Scientist: The target is thioredoxin from an unclassified Bacillota bacterium: MKNKVMILENESQFHQMMETQNTFIMYFTTPDCGVCKVLYPRLLELHKGFDYSLLKIDASTFTELSGQYLVFAVPTVLIIHDKKEVLRESRYIDFNKIDRLLNLLSD

The starting binder is a nanobody, numbered sequentially along its chain: DVQLVESGGGVVQPGGSLRLSCVASGYTEFILITGWYRQAPGKEREKVAHITRSGSTKYADSAKGRFTISRDESKNTVYLQMNSLRPEDTAAYYCRAVSSRDVNAYWGQGTLVTVSS

A model of the two together, with the target as the first chain:
């Protein structure tokens, strides 16, 4: 089984994912974010319904990457499709919208 | 938000060809993926092919090697070229587009394809 959940360790892993996967999910967090820790299990459960990879990113470590995607708040969920951001949910994450888009793309 | 109109269906003999067209209007710049689906009488609707904004394509096993999906951006039109048609391809064919603007799918009204000997 390919690794469907990855905790980002270096930027080359991100670039490889962009080159090899048409659709994937990015989850920006920090170690200090209590809400991020509470919501992460819910995102994991949602993501199990799909074959898309989930990339967890420490925004305090990967500041250049977070800046490139204009991620100024955590938690933030991005859906990447066709090499572009196509959905963004920050702070008060609408998991129903995430689930809906992933279903529409996978159908 | 997005309107889709299919055309190009008709009656052909086995081995024949048809080209279906799906013309999109409205907020077309937000379309992420456009696909063709079909539904034969008494059967569930099934995906035939799709094309993404960047031009990446995917085909159902039943369509591979016989059908080609393509897009003309200047006309906001997605095509399905169907070659080597078989009676089992008889169905209503529907165009579907997914829009990122409202996170919704839009469907055309369908165009009927009949392959009969």
């Amino acid at each position: 089984m390919k690794n469907k959940v990855m905790i980002l360790e270096n930027e080359s892993q991100f670039h490889q994912m962009m080159e090899t996967q048409n659709t994937f999910i990015m989850y920006f967090t920090t170690p200090d974010c209590g809400v991020c820790k509470v919501l992460y299990p819910r995102l994991l459960e949602l993501h199990k319904g799909f074959d898309y990879s989930l990339l967890k990113i420490d925004a305090s470590t990967f500041t250049e990457l977070s800046g490139q995607y204009l991620v100024f708040a955590v938690p933030t969920v991005l859906i990447i499709h066709d090499k572009k951001e196509v959905l963004r949910e920050s702070r008060y994450i609408d998991f129903n919208k995430i689930d809906r888009l992933l279903n529409l793309l996978s159908d | 938000d997005v309107q889709l109109v299919e055309s190009g269906g008709g009656v052909v003999q086995p081995g024949g060809s048809l080209r279906l067209s799906c013309v999109a209007s409205g907020y077309t710049e937000f379309i992420l993926i456009t696909g063709w689906y079909r539904q034969a009488p008494g059967k569930e609707r099934e995906k035939v092919a799709h094309i993404t904004r960047s031009g990446s394509t995917k085909y159902a096993d039943s369509a591979k090697g016989r059908f080609t999906i393509s897009r003309d951006e200047s006309k906001n039109t997605v095509y399905l070229q169907m070659n080597s048609l078989r009676p089992e391809d008889t169905a209503a064919y529907y165009c579907r587009a997914v829009s990122s603007r409202d996170v919704n799918a839009y469907w055309g009204q369908g165009t009927l394809v009949t392959v009969s000997s």

Colleague: Every structure and outcome here is computed rather than measured, with each swap's effect inferred from the predicted interface.

Scientist: The first trial gives the binder phenylalanine in place of Ser56 in CDR2 and isoleucine in place of Val98 in CDR3. Ser56 grazes the target's Asp82, and Val98 rests on its Leu104. Would that be an upgrade for binding?

Colleague: No, a predicted downgrade, so the starting design stays. Phe56 only brushes the target's Asn22 and Asp82, while Ile98 keeps the Leu104 contact. The binder's Ile33 gains packing against the target's His81 and Leu105, so the contacts don't explain the decline.

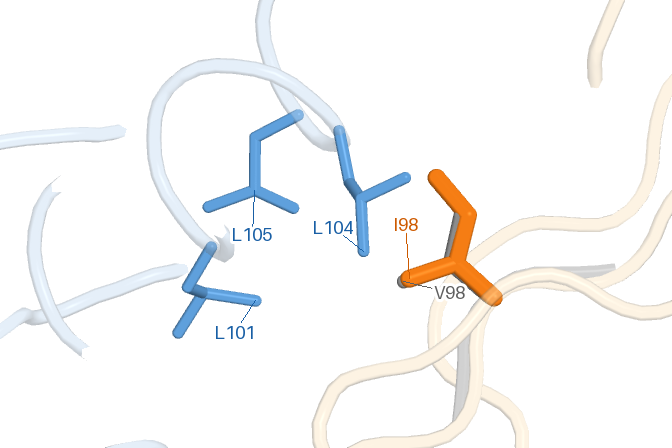
Isoleucine in place of Val98 near the target's Leu104, with the old side chain gray, the new one orange and target residues blue. The close-ups each come from a single predicted structure, whose polar contacts are dashed; the text goes by what most predictions agree on, which may be fewer bonds.

Scientist: Take phenylalanine in place of Thr52 in CDR2 and arginine in place of Val103 in CDR3. Thr52 hydrogen-bonds to the target's Asp82. Val103 packs against its helical Lys97, Arg100 and Leu101, with a backbone hydrogen bond to Arg100. Does this weaken the interaction?

Colleague: Yes, severely in the prediction, and no reliable bound arrangement emerges. Phenylalanine lacks threonine's hydroxyl, and arginine brings positive charge toward two basic target residues. Either could be responsible.

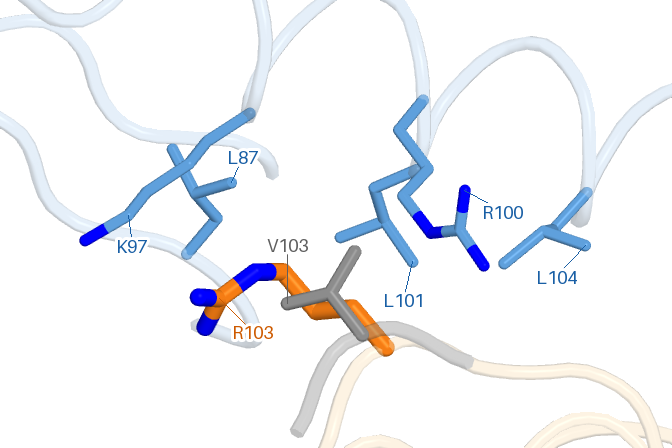
Arginine in place of Val103, with the target's Lys97, Arg100 and Leu101.

Scientist: Now phenylalanine in place of Leu32 in CDR1, with tryptophan in place of Val103. Leu32 lies against the target's Val86 and Leu105, and Val103 against its helix. What is your best estimate for binding?

Colleague: Much weaker, by this estimate, with no dependable placement of the binder. Both swaps stay hydrophobic, so the rings may simply be too bulky.

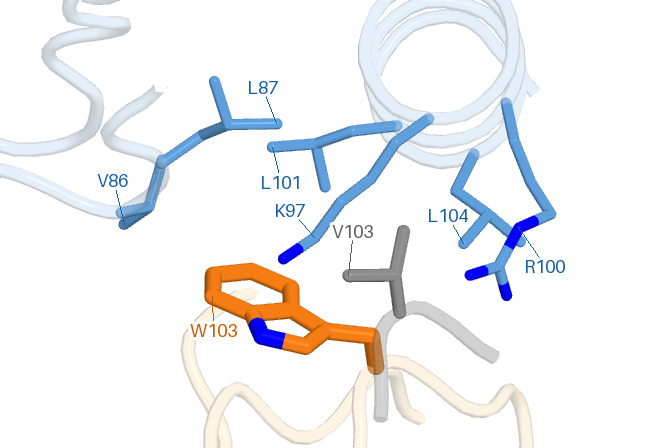
Tryptophan in place of Val103, with the target's Leu87, Arg100 and Leu101.

Scientist: Consider valine in place of Ser56, which skims the target's Asp82, and isoleucine in place of Val103, on its helix. How would you classify that variant's affinity?

Colleague: Enhanced, as modelled, and it becomes the running best. Ile103 keeps valine's partners and backbone bond, Val56 lightly touches the target's Asn22 and Asp82, and the binder's Leu32 now reaches the target's His81. Isoleucine's extra carbon may fit better against Leu101 and the hydrocarbon stems of Lys97 and Arg100, though either swap could be helping.

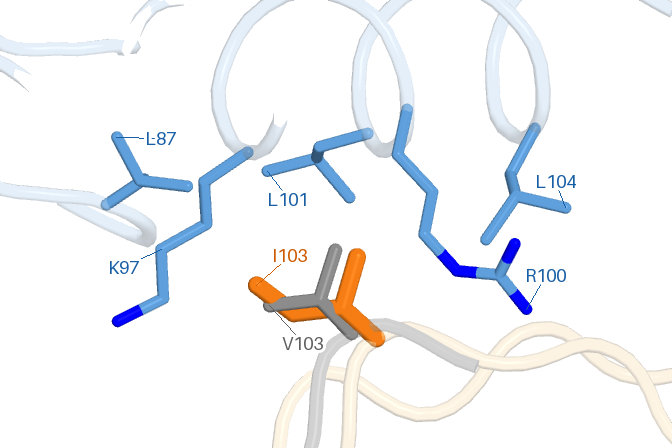
Isoleucine in place of Val103, with the target's Lys97, Arg100 and Leu101.

Scientist: With Val56 and Ile103 carried forward, try glutamate in place of Leu32 and leucine in place of Arg96 in CDR3. Leu32 touches the target's His81, Val86 and Leu105. Arg96 packs and forms a salt bridge with the target's Asp107, and hydrogen-bonds to its Leu104 backbone. Is the pair deleterious?

Colleague: Yes, strongly deleterious in the prediction, leaving no trustworthy complex. The likely trouble is a double mismatch: a charge facing a greasy patch, and a greasy side chain facing a charge.

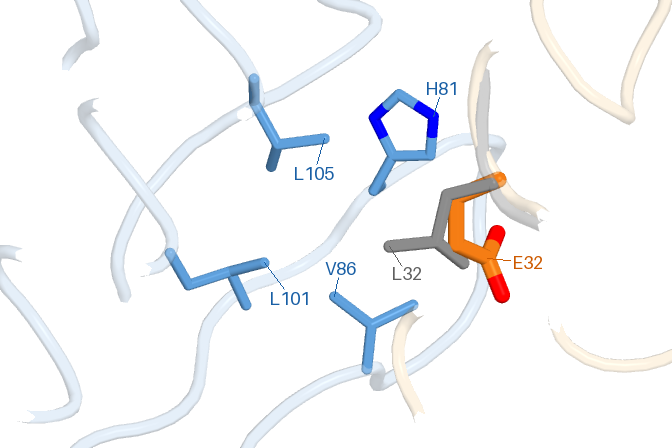
Glutamate in place of Leu32, laid onto the earlier design's pose near the target's His81, Val86 and Leu105.

Scientist: Leave that same patch facing phenylalanine in place of Leu32, and add threonine in place of Arg96, the partner of the target's Asp107. Does the variant gain or lose affinity?

Colleague: It is predicted to lose a great deal, and its position is uncertain. Threonine is short and uncharged, so it cannot replace the salt bridge, and the ring may also fit poorly.

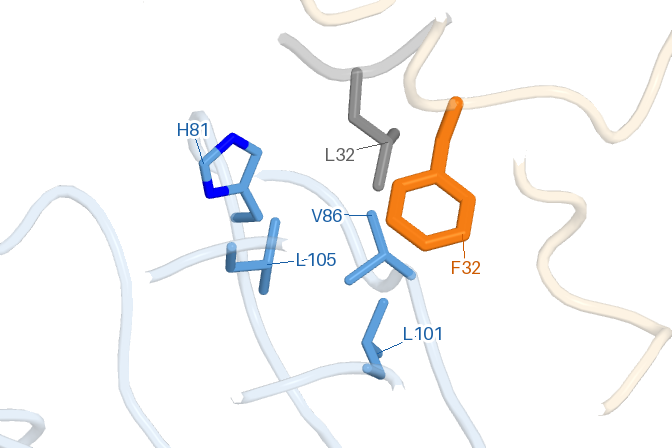
Phenylalanine in place of Leu32, with the target's His81, Val86 and Leu105.

Scientist: Suppose someone put aspartate in place of Leu32 and tryptophan in place of Val98, which cover the target's Leu105 and Leu104, respectively. Would that be an upgrade?

Colleague: No, a large predicted downgrade, without a convincing binding mode. Burying aspartate against nonpolar residues is probably costly, and tryptophan may overfill valine's space.

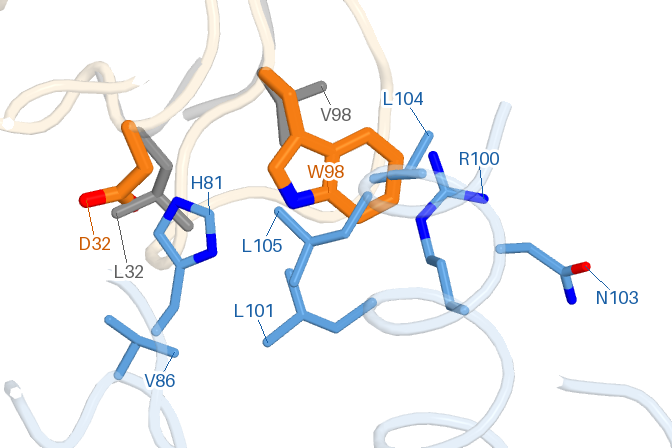
Tryptophan in place of Val98 and aspartate in place of Leu32, laid onto the earlier design's pose near the target's Val86, Leu104 and Leu105.

Scientist: Next is tyrosine in place of Leu32, on the target's Val86 and Leu105, with serine in place of Arg96, which pairs with its Asp107. Does that weaken the interaction?

Colleague: Yes, the computed interaction is far weaker, and the binder finds no clear seat. Serine has neither arginine's reach nor its charge, which could account for the loss whatever tyrosine does.

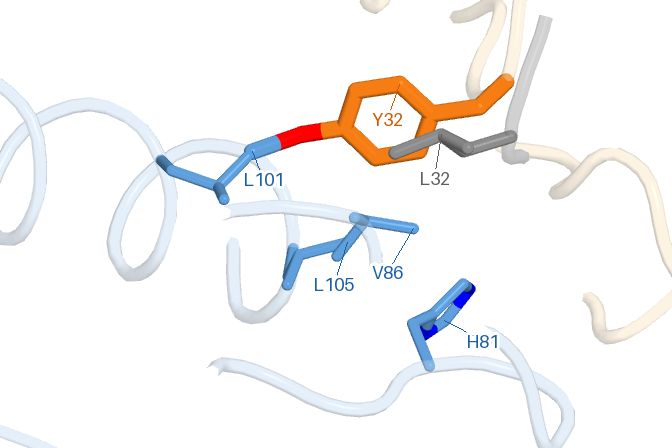
Tyrosine in place of Leu32, with the target's His81, Val86 and Leu105.

Scientist: What is your estimate for proline in place of Ile33 in CDR1 and asparagine in place of Val98? Ile33 just brushes the target's Leu105, and Val98 sits on its Leu104.

Colleague: Binding weakens sharply, by this estimate, and the arrangement is unreliable. Proline removes a backbone hydrogen-bond donor and may distort the binder, while asparagine is a polar partner for a leucine.

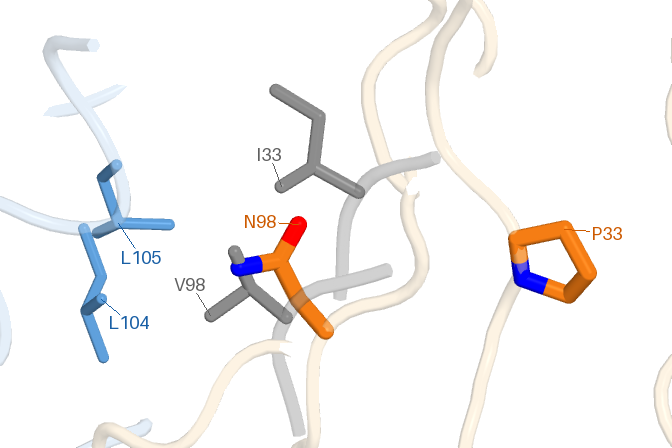
Asparagine in place of Val98 and proline in place of Ile33, laid onto the earlier design's pose near the target's Leu104 and Leu105.

Scientist: Classify the variant with histidine in place of Leu32 and leucine in place of Thr52. The old residues meet the target's Val86 and Leu105 patch and its Asp82, respectively.

Colleague: Strongly affinity-reducing, as predicted, with no settled complex. Histidine is more polar than the patch probably prefers, and leucine's side chain cannot hydrogen-bond to Asp82.

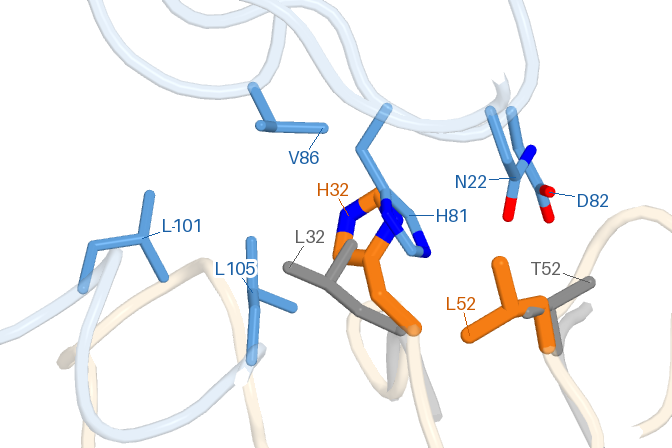
Histidine in place of Leu32 and leucine in place of Thr52, laid onto the earlier design's pose near the target's Asp82, Val86 and Leu105.

Scientist: Is it deleterious to have alanine in place of Thr52 and threonine in place of Arg96? The originals bond to the target's Asp82 and Asp107, respectively.

Colleague: Yes, highly deleterious in the model, which cannot place the binder reliably. Both side chains shrink, so lost bonds to the two aspartates seem likelier than crowding.

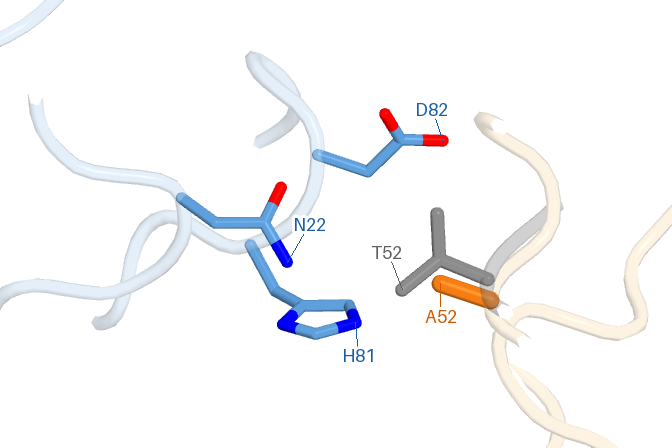
Alanine in place of Thr52, with the target's Asn22, His81 and Asp82.

Scientist: Now tyrosine in place of Ile33, at the edge of the target's Leu105, and glutamate in place of Ile103, against its Lys97, Arg100 and Leu101. Is affinity gained or lost?

Colleague: Much is lost, according to the prediction. Tyr33 packs against Leu105 and hydrogen-bonds to the target's Leu104 backbone. Glu103 keeps Arg100 and Leu101 but lets go of Lys97, and forms no salt bridge. The binder's Arg53 also loses its backbone bond to the target's Asp82. This helix may reward nonpolar packing more than an opposite charge, though tyrosine could share the blame.

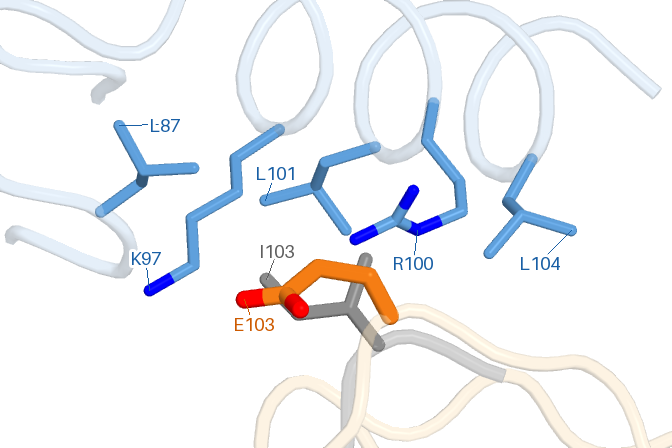
Glutamate in place of Ile103, with the target's Lys97, Arg100 and Leu101.

Scientist: Suppose we pair tyrosine in place of Leu32, on the target's nonpolar patch, with histidine in place of Arg53 in CDR2, whose backbone bonds to the target's Asp82. An upgrade?

Colleague: No, a steep predicted downgrade, with no credible bound structure. Histidine could in principle keep a backbone bond, which casts suspicion on tyrosine's bulk, but neither swap appears alone.

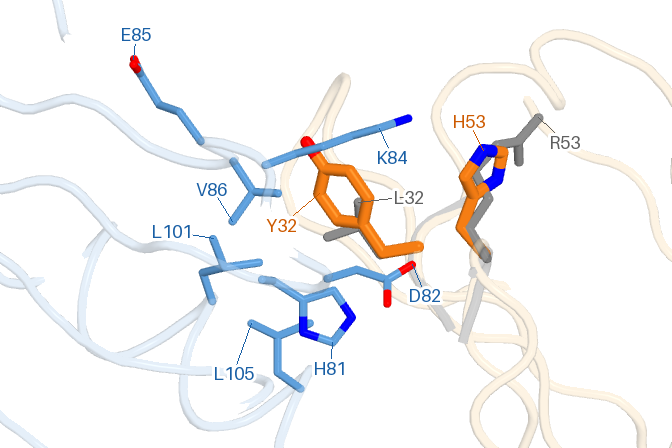
Tyrosine in place of Leu32 and histidine in place of Arg53, with the target's Asp82, Val86 and Leu105.

Scientist: Does serine in place of Val56, with tyrosine in place of Val98, weaken the interaction? Val56 grazes the target's Asn22 and Asp82, and Val98 contacts its Leu104.

Colleague: Yes, greatly, as computed, and the binder's position becomes doubtful. The starting design accommodates Ser56, so crowding by Tyr98 is the likelier cause.

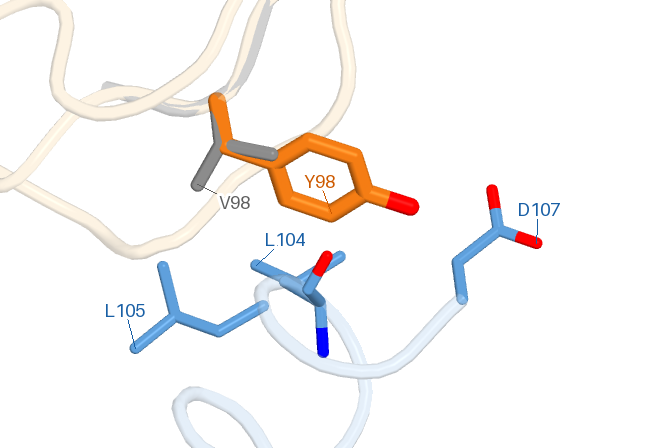
Tyrosine in place of Val98, laid onto the earlier design's pose near the target's Leu104, Leu105 and Asp107.

Scientist: Give me your estimate for lysine in place of Arg96 and methionine in place of Ile103. Arg96 holds the target's Asp107 and Leu104 backbone, and Ile103 its Lys97, Arg100 and Leu101.

Colleague: Binding weakens, by this estimate. Lys96 keeps the salt bridge but drops the Leu104 bond and the packing on Asp107. Met103 trades the target's Lys97 for its Leu87, and the binder's Arg53 loses its bond to Asp82. Arginine's broad tip may matter beyond its charge, although methionine's part cannot be separated.

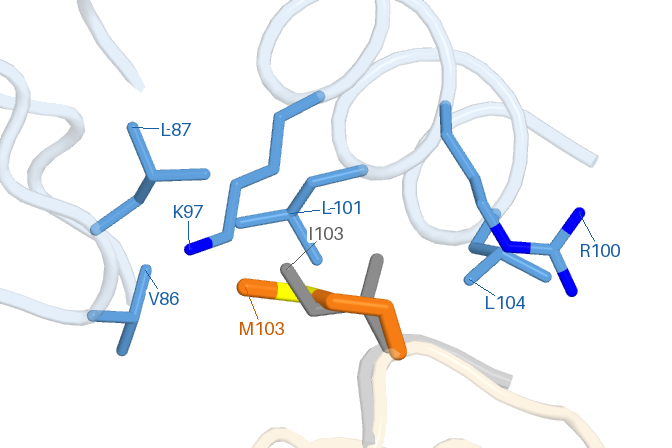
Methionine in place of Ile103, with the target's Leu87, Lys97, Arg100 and Leu101.

Scientist: Classify leucine in place of Ile33, which brushes the target's Leu105, together with glutamate in place of Lys58, a CDR2 residue without lasting target contact.

Colleague: Affinity-enhancing in the prediction, making this the running best. Leu33 packs properly against Leu105, perhaps because it branches farther from the backbone. Glu58 still makes no stable contact, though it could contribute indirectly.

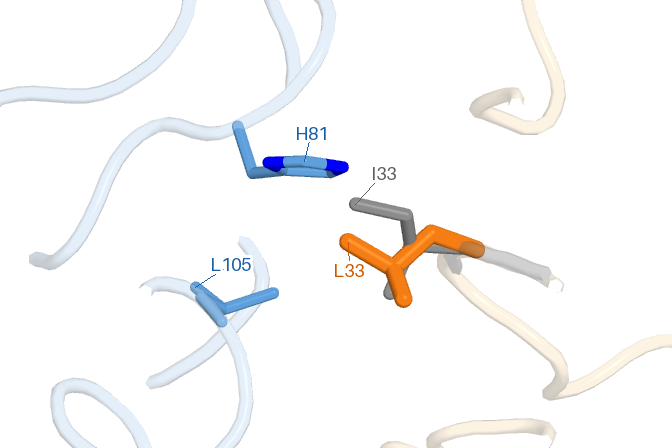
Leucine in place of Ile33, with the target's His81 and Leu105.

Scientist: Keeping Leu33 and Glu58, take valine in place of Ser100 and proline in place of Asp102, both in CDR3. Ser100 skims the target's Val86, and Asp102 has no consistent partner. Is that deleterious?

Colleague: No, it is predicted to be advantageous, and both swaps are kept. Val100 packs against the target's Val86 and Leu101, plausibly better company for a nonpolar side chain than for a hydroxyl. Pro102 has no persistent contact but might stiffen the loop.

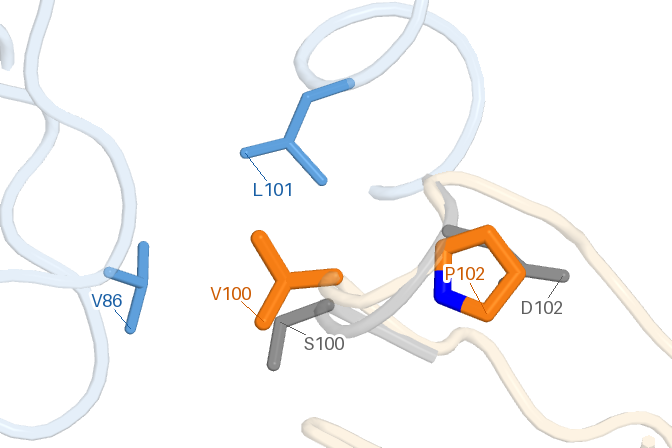
Valine in place of Ser100 and proline in place of Asp102, with the target's Val86 and Leu101.

Scientist: Which design is best overall?

Colleague: That last one, carrying Leu33, Val56, Glu58, Val100, Pro102 and Ile103. It has a confidently modelled interface and is predicted to bind far better than the start: DVQLVESGGGVVQPGGSLRLSCVASGYTEFILLTGWYRQAPGKEREKVAHITRSGVTEYADSAKGRFTISRDESKNTVYLQMNSLRPEDTAAYYCRAVSVRPINAYWGQGTLVTVSS

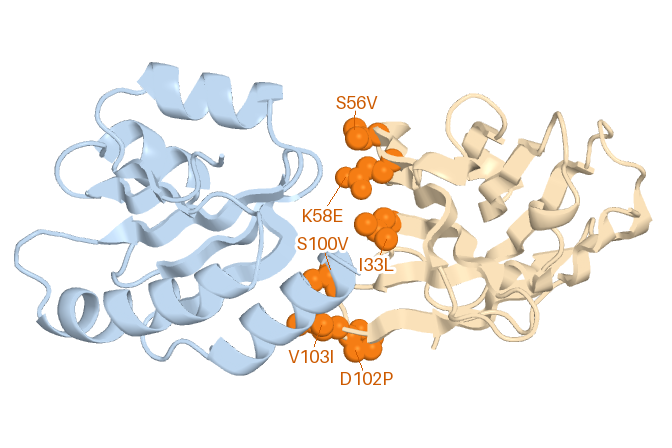
The final complex, with the target pale blue, the binder pale orange and the side chains that differ from the start as orange spheres.

Scientist: What does this target want from a binder?

Colleague: The predictions favor modest aliphatic side chains over the target's Val86, Leu101, Leu104 and Leu105, supplied by the binder's Leu32, Leu33, Val98, Val100 and Ile103. Around them, they favor keeping the polar anchors. The binder's Thr52, Ser54 and Arg53 backbone hold the target's Asp82, its Arg96 and framework Tyr37 hold the target's Asp107, and its Asn104 and Ile103 backbone hold the target's Arg100.

Because the swaps come in pairs, individual blame remains an inference. Still, the predictions argue against rings or charges at binder positions 32 and 103, large aromatics or asparagine at 98, and giving up Thr52 or Arg96.